# Side-chain changes in a nanobody against a PepSY-like protein

The target was a beta-lactamase-inhibitor-like, PepSY-like domain-containing protein from a Bacteroidales bacterium, possibly represented by only one domain. Its site comprised helices bearing acidic and hydrophobic side chains, with neighboring strands and loops. All structures and binding outcomes described here were computed rather than measured.

Target sequence: MKKLFSIILLAVCLLVGSQTSDARQLSRQDIPEFVKAFNQQLPQSVGNGMKLQKVELANGGSVFQCVFSLDPSVLGTTSGELISEFSKLSREDRKELFGAEINELRALVPIPVKILISFPDGKSFVVKTDDL

Starting nanobody: QVQLVESGGGLVQAGGSLRLSCAASRRTVYILAMAWFRQAPGKEREFVAKIFWASGATTYGDSVKGRFTISRDKGKNTVYLQMDSLKPEDTAVYYCAAMSLWPDSSVGDGGLYWGQGTQVTVSS

Co-folded model of the target and the binder:
């Protein structure tokens, strides 16, 4: 997904002056500043009714969480129908939808990456990524 | 890039049946749902039916409920529209459409990928 990759690349470019950006994995101590730089470019539209809203350190700093929002009305549907559809995705489907993006983030951040999708009605869905 | 190829259109008498097919080929993006729309001459494009790819959940336009059935074959990457009890007002070009969460630059009108259309003509 070229838009998400462009946002990631821009956040890395904002860290160029840190002397740690030889384009390998970030050190754990650099993650908070990367999160700050990444969030400076957000929110951004990344798909059909989907925005990357923010990234954050979650679970006491042990998880790098990407928070997307998805507007079901843009897709002509409801949050309930989308949650039902996402819950039925096979491993192969989830790999096709999110695998490249997850792998790009894992190559950069040295802690687990999680994806949360939020909806305007307050519901949310966590994409299963541990088998990807 | 998503390519949608419709087939199965033709001429049929009122009360008859037709089955449309739409194969998704050479796709480079995951298709979340597929749909059928139709457009009669001088009229706006009208939603006919939608099916979510993984769950199989369906939605129908009011004018076709009870007469048309959308289905899919995941192994063939194909969606079908079974049209029964056809009426002259069902005469239209029928378009296959696909929805992706992550569309590429080849996406068309309304953020959907579109097939070329297939003509259905229902005579009285």
């Amino acid at each position: 997904m070229k838009k998400l990759f462009s946002i990631i690349l821009l956040a890395v470019c904002l860290l160029v002056g840190s002397q740690t950006s030889d384009a390998r994995q970030l050190s754990r101590q650099d993650i908070p500043e990367f999160v700050k730089a990444f969030n400076q470019q957000l929110p951004q539209s990344v798909g059909n009714g989907m925005k990357l809203q923010k990234v954050e350190l979650a679970n006491g700093g042990s998880v790098f969480q990407c928070v997307f929002s998805l507007d079901p009305s843009v897709l002509g549907t409801t949050s309930g129908e989308l949650i039902s559809e996402f819950s039925k995705l096979s491993r192969e489907d989830r790999k096709e939808l999110f695998g490249a993006e997850i792998n790009e983030l894992r190559a950069l951040v040295p802690i687990p990456v999680k994806i949360l999708i939020s909806f305007p009605d307050g519901k949310s869905f966590v994409v299963k990524t541990d088998d990807l | 890039q998503v390519q949608l190829v419709e087939s199965g259109g033709g001429l049929v008498q009122a009360g008859g049946s037709l089955r449309l097919s739409c194969a998704a080929s050479r796709r480079t993006v995951y298709i979340l749902a597929m749909a059928w729309f139709r457009q009669a001459p001088g009229k706006e494009r009208e939603f006919v039916a939608k099916i979510f790819w993984a769950s199989g959940a369906t939605t129908y336009g009011d004018s076709v409920k009870g007469r048309f059935t959308i289905s899919r074959d995941k192994g063939k990457n194909t969606v079908y529209l079974q049209m029964d009890s056809l009426k002259p007002e069902d005469t239209a070009v029928y378009y296959c459409a696909a929805m992706s969460l992550w569309p590429d630059s080849s996406v068309g009108d309304g953020g959907l990928y579109w097939g070329q259309g297939t003509q259905v003509t229902v005579s009285s």

Numbering is sequential along each chain and follows no antibody scheme. Every change was made in the binder, and each round was compared with the working design, the best obtained up to then.

## 1. Arg27Leu/Lys50Gly

According to the prediction, Arg27Leu/Lys50Gly bound far worse than the starting design and was discarded. Arg27 in CDR1 had formed a salt bridge with target Glu96, and Lys50 in CDR2 a hydrogen bond to the backbone of target Gly76. Neither replacement side chain could supply these bonds, and no reliable complex emerged.

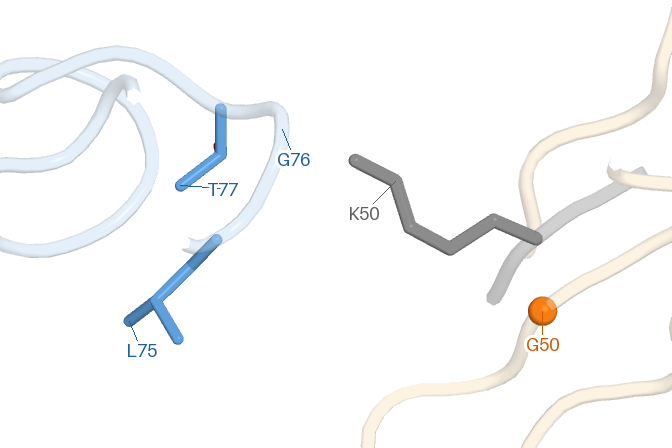
Lys50Gly beside target Leu75, Gly76 and Thr77, with the old side chain in gray, the new in orange and target residues in blue. Each close-up shows one of several predicted models, with close polar atoms joined by dashes; some don't hold up in repeat predictions, and the text doesn't count them.

## 2. Trp53Arg/Ser55Thr

Trp53Arg/Ser55Thr was expected to bind more tightly and became the working design. Both CDR2 positions kept their hydrogen bonds to target Glu85, against which binder Ala54 now also rested. Threonine preserved the hydroxyl and added a methyl group, reaching target Lys88. Arginine plausibly suited the acidic surroundings, although neither change was tested alone.

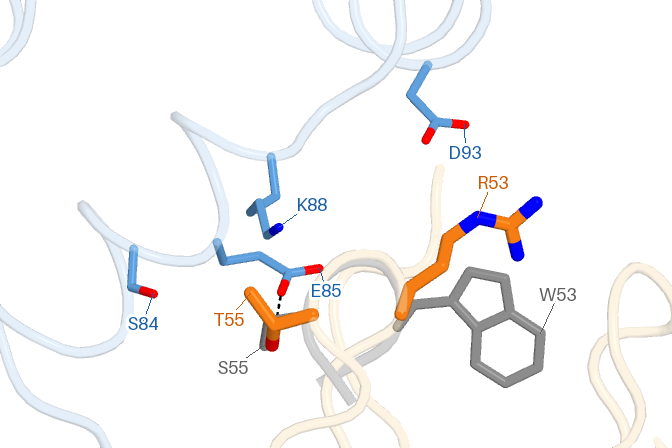
Trp53Arg/Ser55Thr with target Ser84, Glu85, Lys88 and Asp93.

## 3. Phe52Gly/Trp102Asn

For Phe52Gly/Trp102Asn, the predicted result was much weaker binding, and the pair was dropped. Phe52 had covered target Glu81 and Glu85, while Trp102 in CDR3 had occupied a hydrophobic patch including target Val46, Met50, Phe68, Leu97 and Phe98. Losing both aromatic side chains probably explained why the binder could not be placed with confidence.

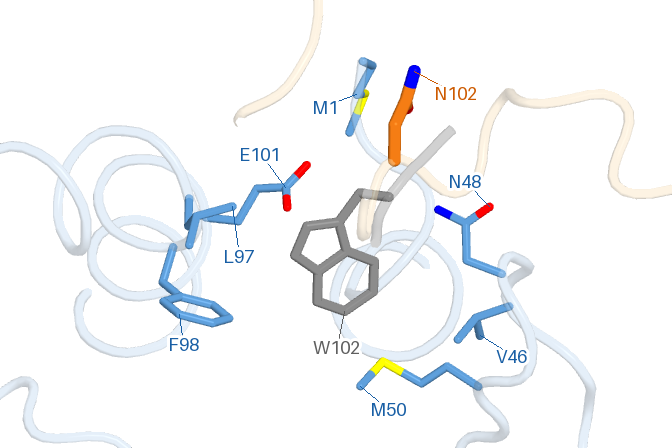
Trp102Asn among target Val46, Met50, Leu97 and Phe98.

## 4. Tyr30Lys/Ser105Gln/Gly111Gln

The modelled interface of Tyr30Lys/Ser105Gln/Gly111Gln was far poorer, so the working design stood. Tyr30 had lain across target Leu89, Asp93, Glu96 and Leu97, a surface that flexible lysine might cover less well. The backbone of Gly111 had bonded to target Asn48, whereas Ser105 had no stable partner. The variant's placement was too uncertain to separate these effects.

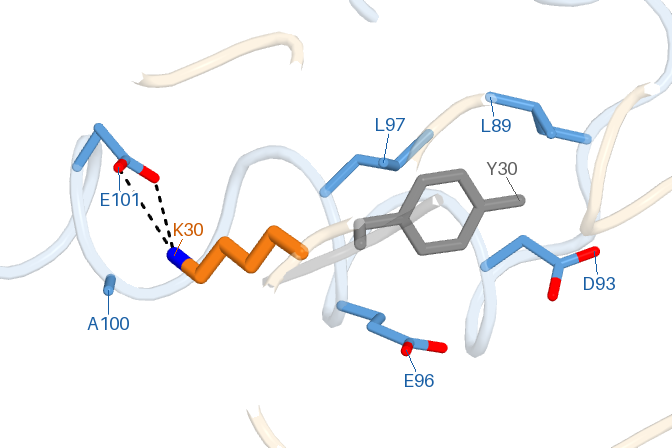
Tyr30Lys near target Leu89, Asp93, Glu96 and Leu97.

## 5. Tyr30Ala/Lys50Glu

Adding Tyr30Ala/Lys50Glu was predicted to weaken binding greatly, and both changes were discarded. No dependable binding geometry was found. Alanine removed the ring at position 30, while glutamate reversed the charge of a lysine that, in this working design, formed a salt bridge with target Glu81, probably introducing repulsion.

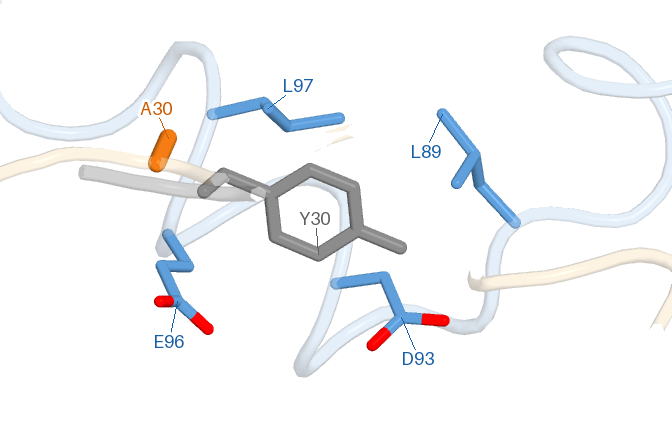
Tyr30Ala beside target Leu89, Asp93, Glu96 and Leu97.

## 6. Leu101Asp/Pro103His/Ser105Arg

The model suggested that Leu101Asp/Pro103His/Ser105Arg hindered recognition, and it was set aside. Leu101 had paired its backbone with target Asn48 and nestled among target Met50, Leu70, Leu97 and Phe98, whereas aspartate touched only Leu97. His103 gained hydrogen bonds to target Leu97 and Glu101, and Arg105 to target Ser45, but these apparently could not offset placing a charge at a hydrophobic position.

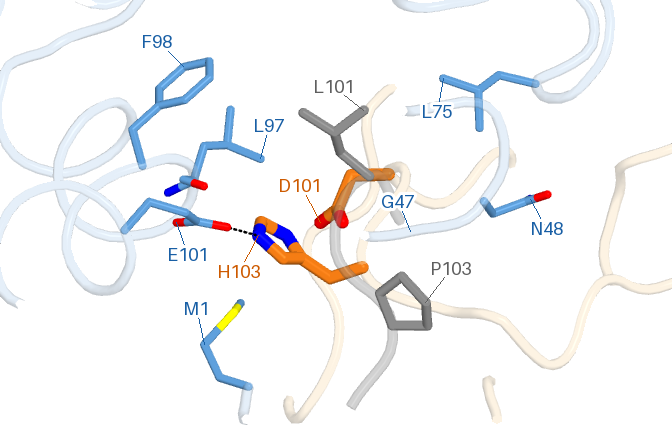
Leu101Asp/Pro103His near target Asn48, Leu97, Phe98 and Glu101.

## 7. Val29Pro/Thr55Ile

According to the prediction, Val29Pro/Thr55Ile bound far worse, and it was not retained. Isoleucine lay against target Ser84, Glu85 and Lys88 but lacked the hydroxyl that had bonded to Glu85. Val29 had only grazed target Glu96, although proline might also have distorted CDR1.

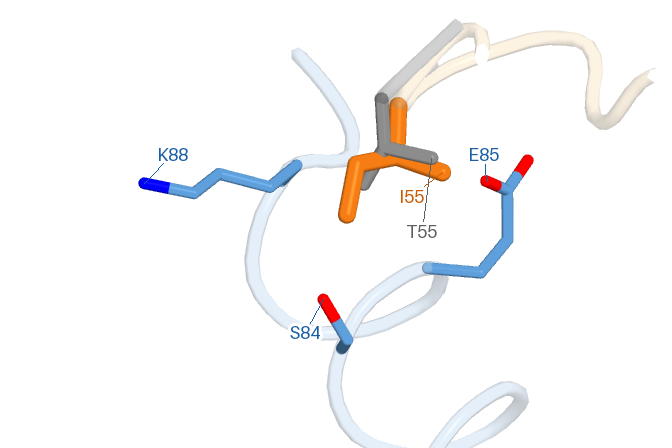
Thr55Ile against target Ser84, Glu85 and Lys88.

## 8. Trp102Asp/Ser105Asp/Asp109Gly

Trp102Asp/Ser105Asp/Asp109Gly was expected to bind less tightly and was rejected. Asp102 made only a backbone bond to target Asn48, abandoning the hydrophobic patch, and binder Leu101 lost touch with target Met50 and Leu70. Positions 105 and 109 had no persistent contacts before or after, making the tryptophan's removal the likeliest cause.

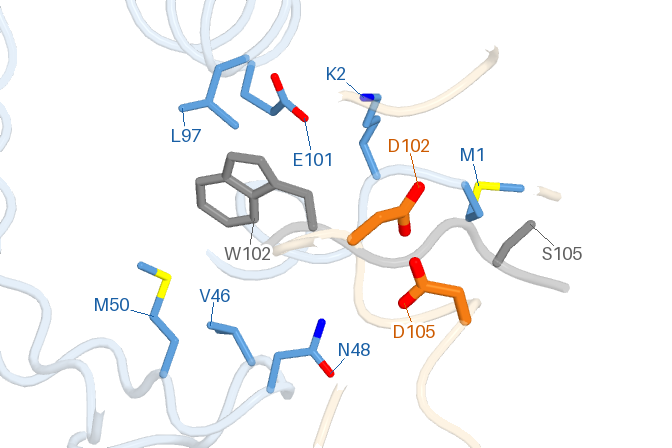
Trp102Asp/Ser105Asp near target Met1, Val46, Asn48, Met50 and Leu97.

## 9. Thr59His/Met99Glu/Ser105Asp

For Thr59His/Met99Glu/Ser105Asp, the predicted result was stronger binding, and all three changes entered the working design. Thr59 in CDR2 had scarcely reached target Glu81, whereas the longer histidine leaned against it and formed a hydrogen bond, a plausible source of the gain. Glu99 touched target Leu75 as methionine had, and Asp105 remained unengaged. Binder Lys50 shifted its backbone partner from target Gly76 to Leu75.

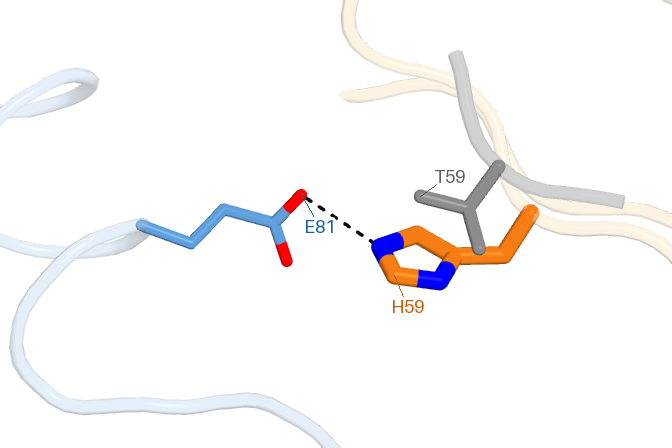
Thr59His beside target Glu81.

## 10. Val29Ala/Tyr30Asp/Arg53Lys

The modelled interface of Val29Ala/Tyr30Asp/Arg53Lys was poorer, leaving the working design unchanged. Ala29 settled against target Glu96, but Asp30 replaced the tyrosine's broad contact with a glancing one at target Leu97 and put negative charge near acidic residues. Lys53 kept its backbone bond to target Glu85 but lost the salt bridge that arginine had by then formed with target Asp93.

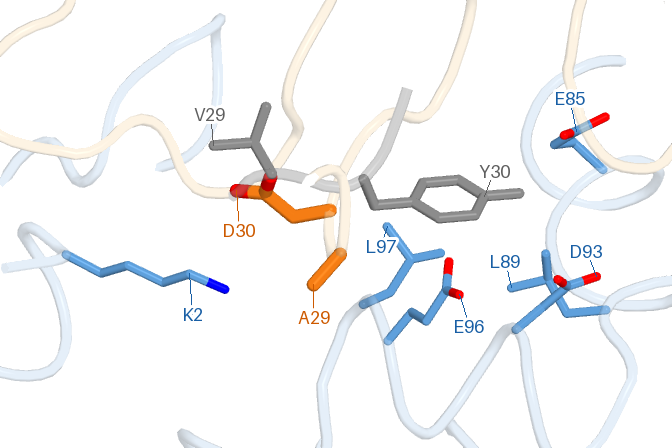
Val29Ala/Tyr30Asp near target Leu89, Asp93, Glu96 and Leu97.

## 11. Phe52Gly/Trp102Ser

Adding Phe52Gly/Trp102Ser was predicted to weaken binding severely, and the pair was dropped. As in round 3, no credible complex formed. Glycine could not cover target Thr77, Glu81 and Glu85, and serine was presumably too small and polar for the tryptophan's hydrophobic patch.

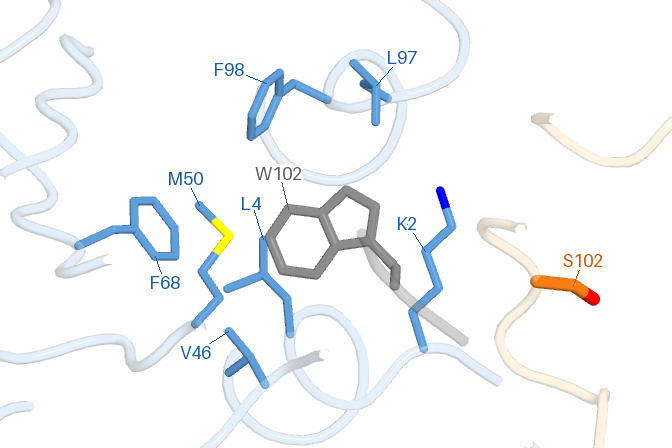
Trp102Ser, laid onto the earlier design's pose, near target Val46, Met50, Phe68, Leu97 and Phe98.

## 12. Pro103Tyr/Leu112Tyr

The model suggested that Pro103Tyr/Leu112Tyr enhanced recognition, and it became the working design. Pro103 had touched target Gly47 and Asn48. Tyrosine extended this contact along the strand to Ser45 and Val46 and, having the amide hydrogen that proline lacks, could pair with the Val46 backbone. Binder Asp105 gained a bond to the backbone of target Met1, while Ser100 and Gly111 lost theirs to target Asn48. Position 112 stayed clear of the target, so Tyr103 was the likelier contributor.

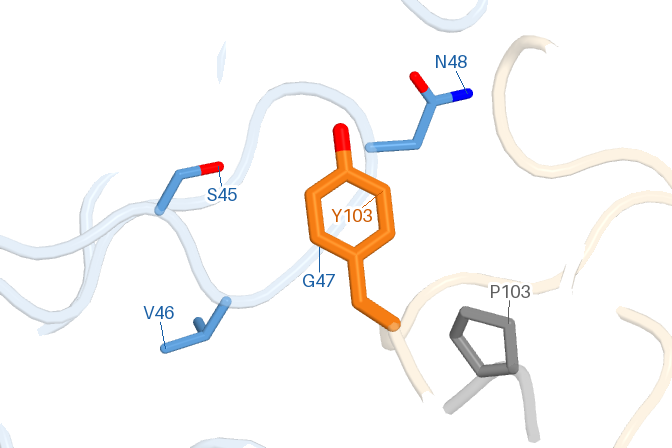
Pro103Tyr along target Ser45, Val46, Gly47 and Asn48, with the old binder laid onto the new pose.

## 13. Leu32Val/Glu99Leu/Leu101Met

According to the prediction, Leu32Val/Glu99Leu/Leu101Met bound far worse, and it was discarded. Val32 in CDR1 met target Glu85, which leucine had only brushed, and Leu99 still touched target Leu75. Met101, however, lost target Leu70 and Phe98, suggesting that branched leucine fitted better. The salt bridge between binder Arg27 and target Glu96 also disappeared.

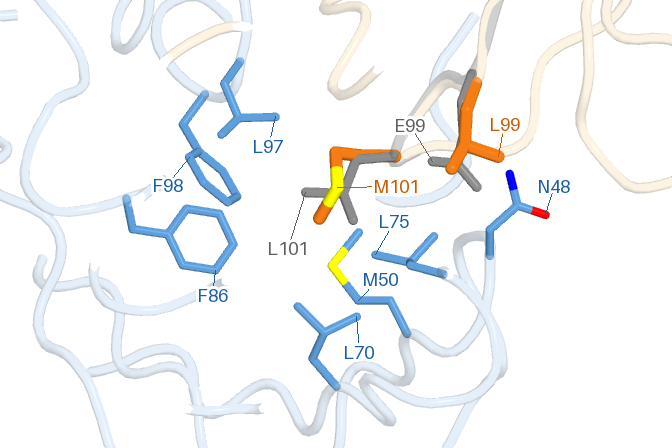
Glu99Leu/Leu101Met among target Met50, Leu70, Leu75, Phe86, Leu97 and Phe98.

## 14. Thr55Asn/Gly110His

Thr55Asn/Gly110His was expected to bind much less tightly and was rejected. Asparagine, though polar, might not reproduce the threonine's hydrogen bond to target Glu85, and histidine might crowd the place where the Gly110 backbone had bonded to target Asn48. Without a trustworthy complex, both explanations remained tentative.

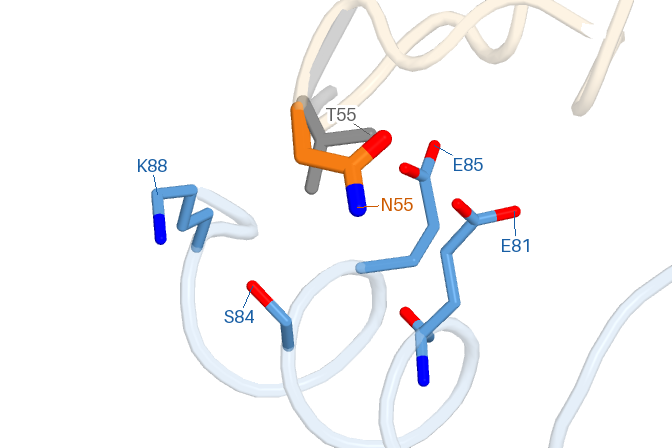
Thr55Asn, laid onto the earlier design's pose, beside target Ser84, Glu85 and Lys88.

## 15. Thr55Ile/Gly111Lys

For Thr55Ile/Gly111Lys, the predicted result was much weaker binding, so the working design stood. Lys111 pressed against target Asn48, which glycine had only skimmed, and bonded to the backbone of target Val74. Isoleucine again kept its neighbors but forfeited the side-chain bond to target Glu85, which, together with round 7, pointed to the hydroxyl's importance.

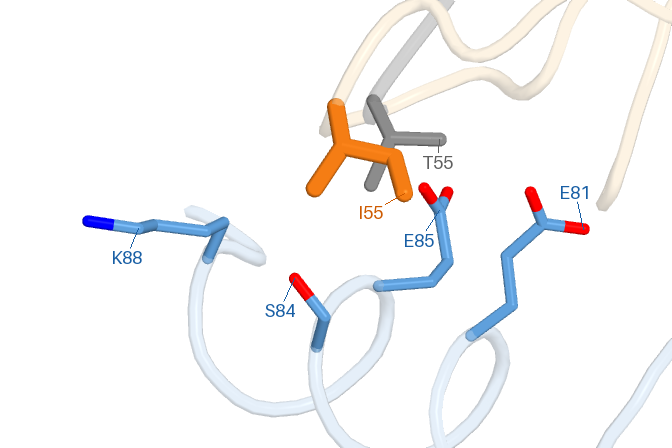
Thr55Ile with target Glu81, Ser84, Glu85 and Lys88.

## 16. Ala54His/His59Gln

The modelled interface of Ala54His/His59Gln was far poorer, and neither change was kept. The binder's position could not be established. Ala54 had sat close against target Glu85, perhaps leaving no room for a ring, and glutamine might not have matched the fit of His59 against target Thr77 and Glu81.

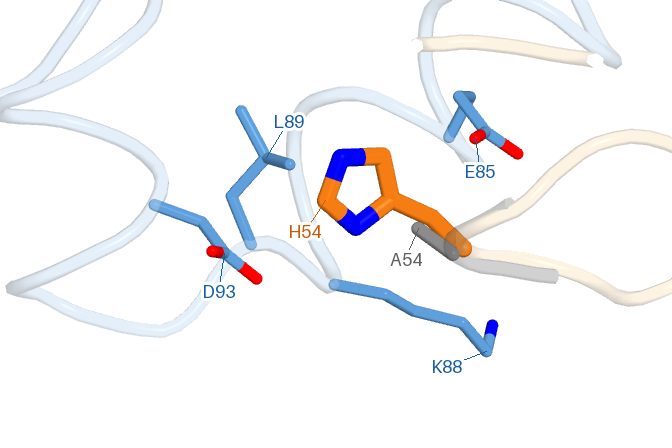
Ala54His, laid onto the earlier design's pose, near target Glu85, Lys88, Leu89 and Asp93.

## 17. Ala54Ser/Asp105Gln

Adding Ala54Ser/Asp105Gln was predicted to weaken binding greatly, and the pair was discarded. Serine added hydrogen bonds to target Glu85, but Gln105 lost the bond to target Met1, and binder Trp102 lost contact with target Val46 and Phe68. These mixed shifts did not clearly explain so large a decline.

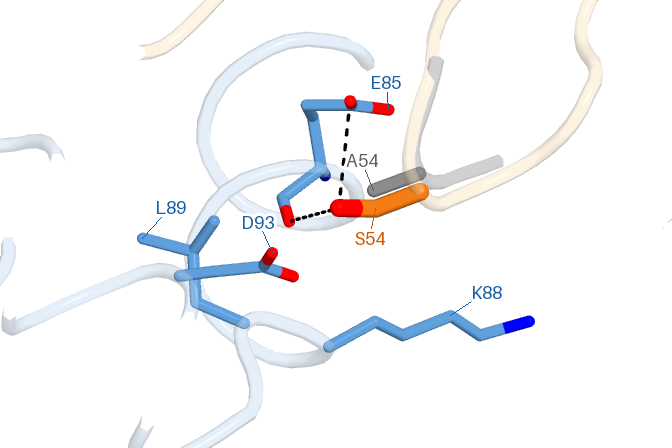
Ala54Ser beside target Glu85, Lys88, Leu89 and Asp93.

## The final design and the target's preferences

The best design came from round 12 and carried Trp53Arg/Ser55Thr/Thr59His/Met99Glu/Pro103Tyr/Ser105Asp/Leu112Tyr. It was predicted to bind far better than the starting nanobody, through a confidently modelled interface.

Final nanobody: QVQLVESGGGLVQAGGSLRLSCAASRRTVYILAMAWFRQAPGKEREFVAKIFRATGATHYGDSVKGRFTISRDKGKNTVYLQMDSLKPEDTAVYYCAAESLWYDDSVGDGGYYWGQGTQVTVSS

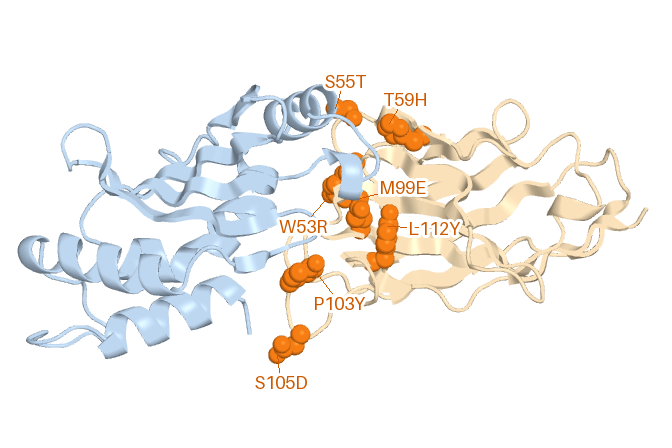
The final complex, with the target in pale blue, the binder in pale orange and side chains differing from the start as orange spheres.

Because changes always came in groups, preferences at individual positions remained inferences. In CDR3, the predictions favored Leu101 and Trp102 in the hydrophobic patch around target Met50, Leu97 and Phe98, with Tyr103 along the adjoining strand. In CDR2, they favored aromatic Phe52, small Ala54 and hydroxyl-bearing Thr55 at target Glu85, with His59 bonding to target Glu81. Tyr30 supplied a broad ring against target Leu89 and Leu97, while basic Arg27, Lys50 and Arg53 suited the acidic surface.

The predictions disfavored small or polar replacements for binder Tyr30, Phe52, Leu101 and Trp102, negative charge at positions 30 and 50, and loss of the hydroxyl at 55. Variants that enlarged Ala54, Gly110 or Gly111 also fared poorly, and new polar bonds did not appear to compensate for lost hydrophobic contact.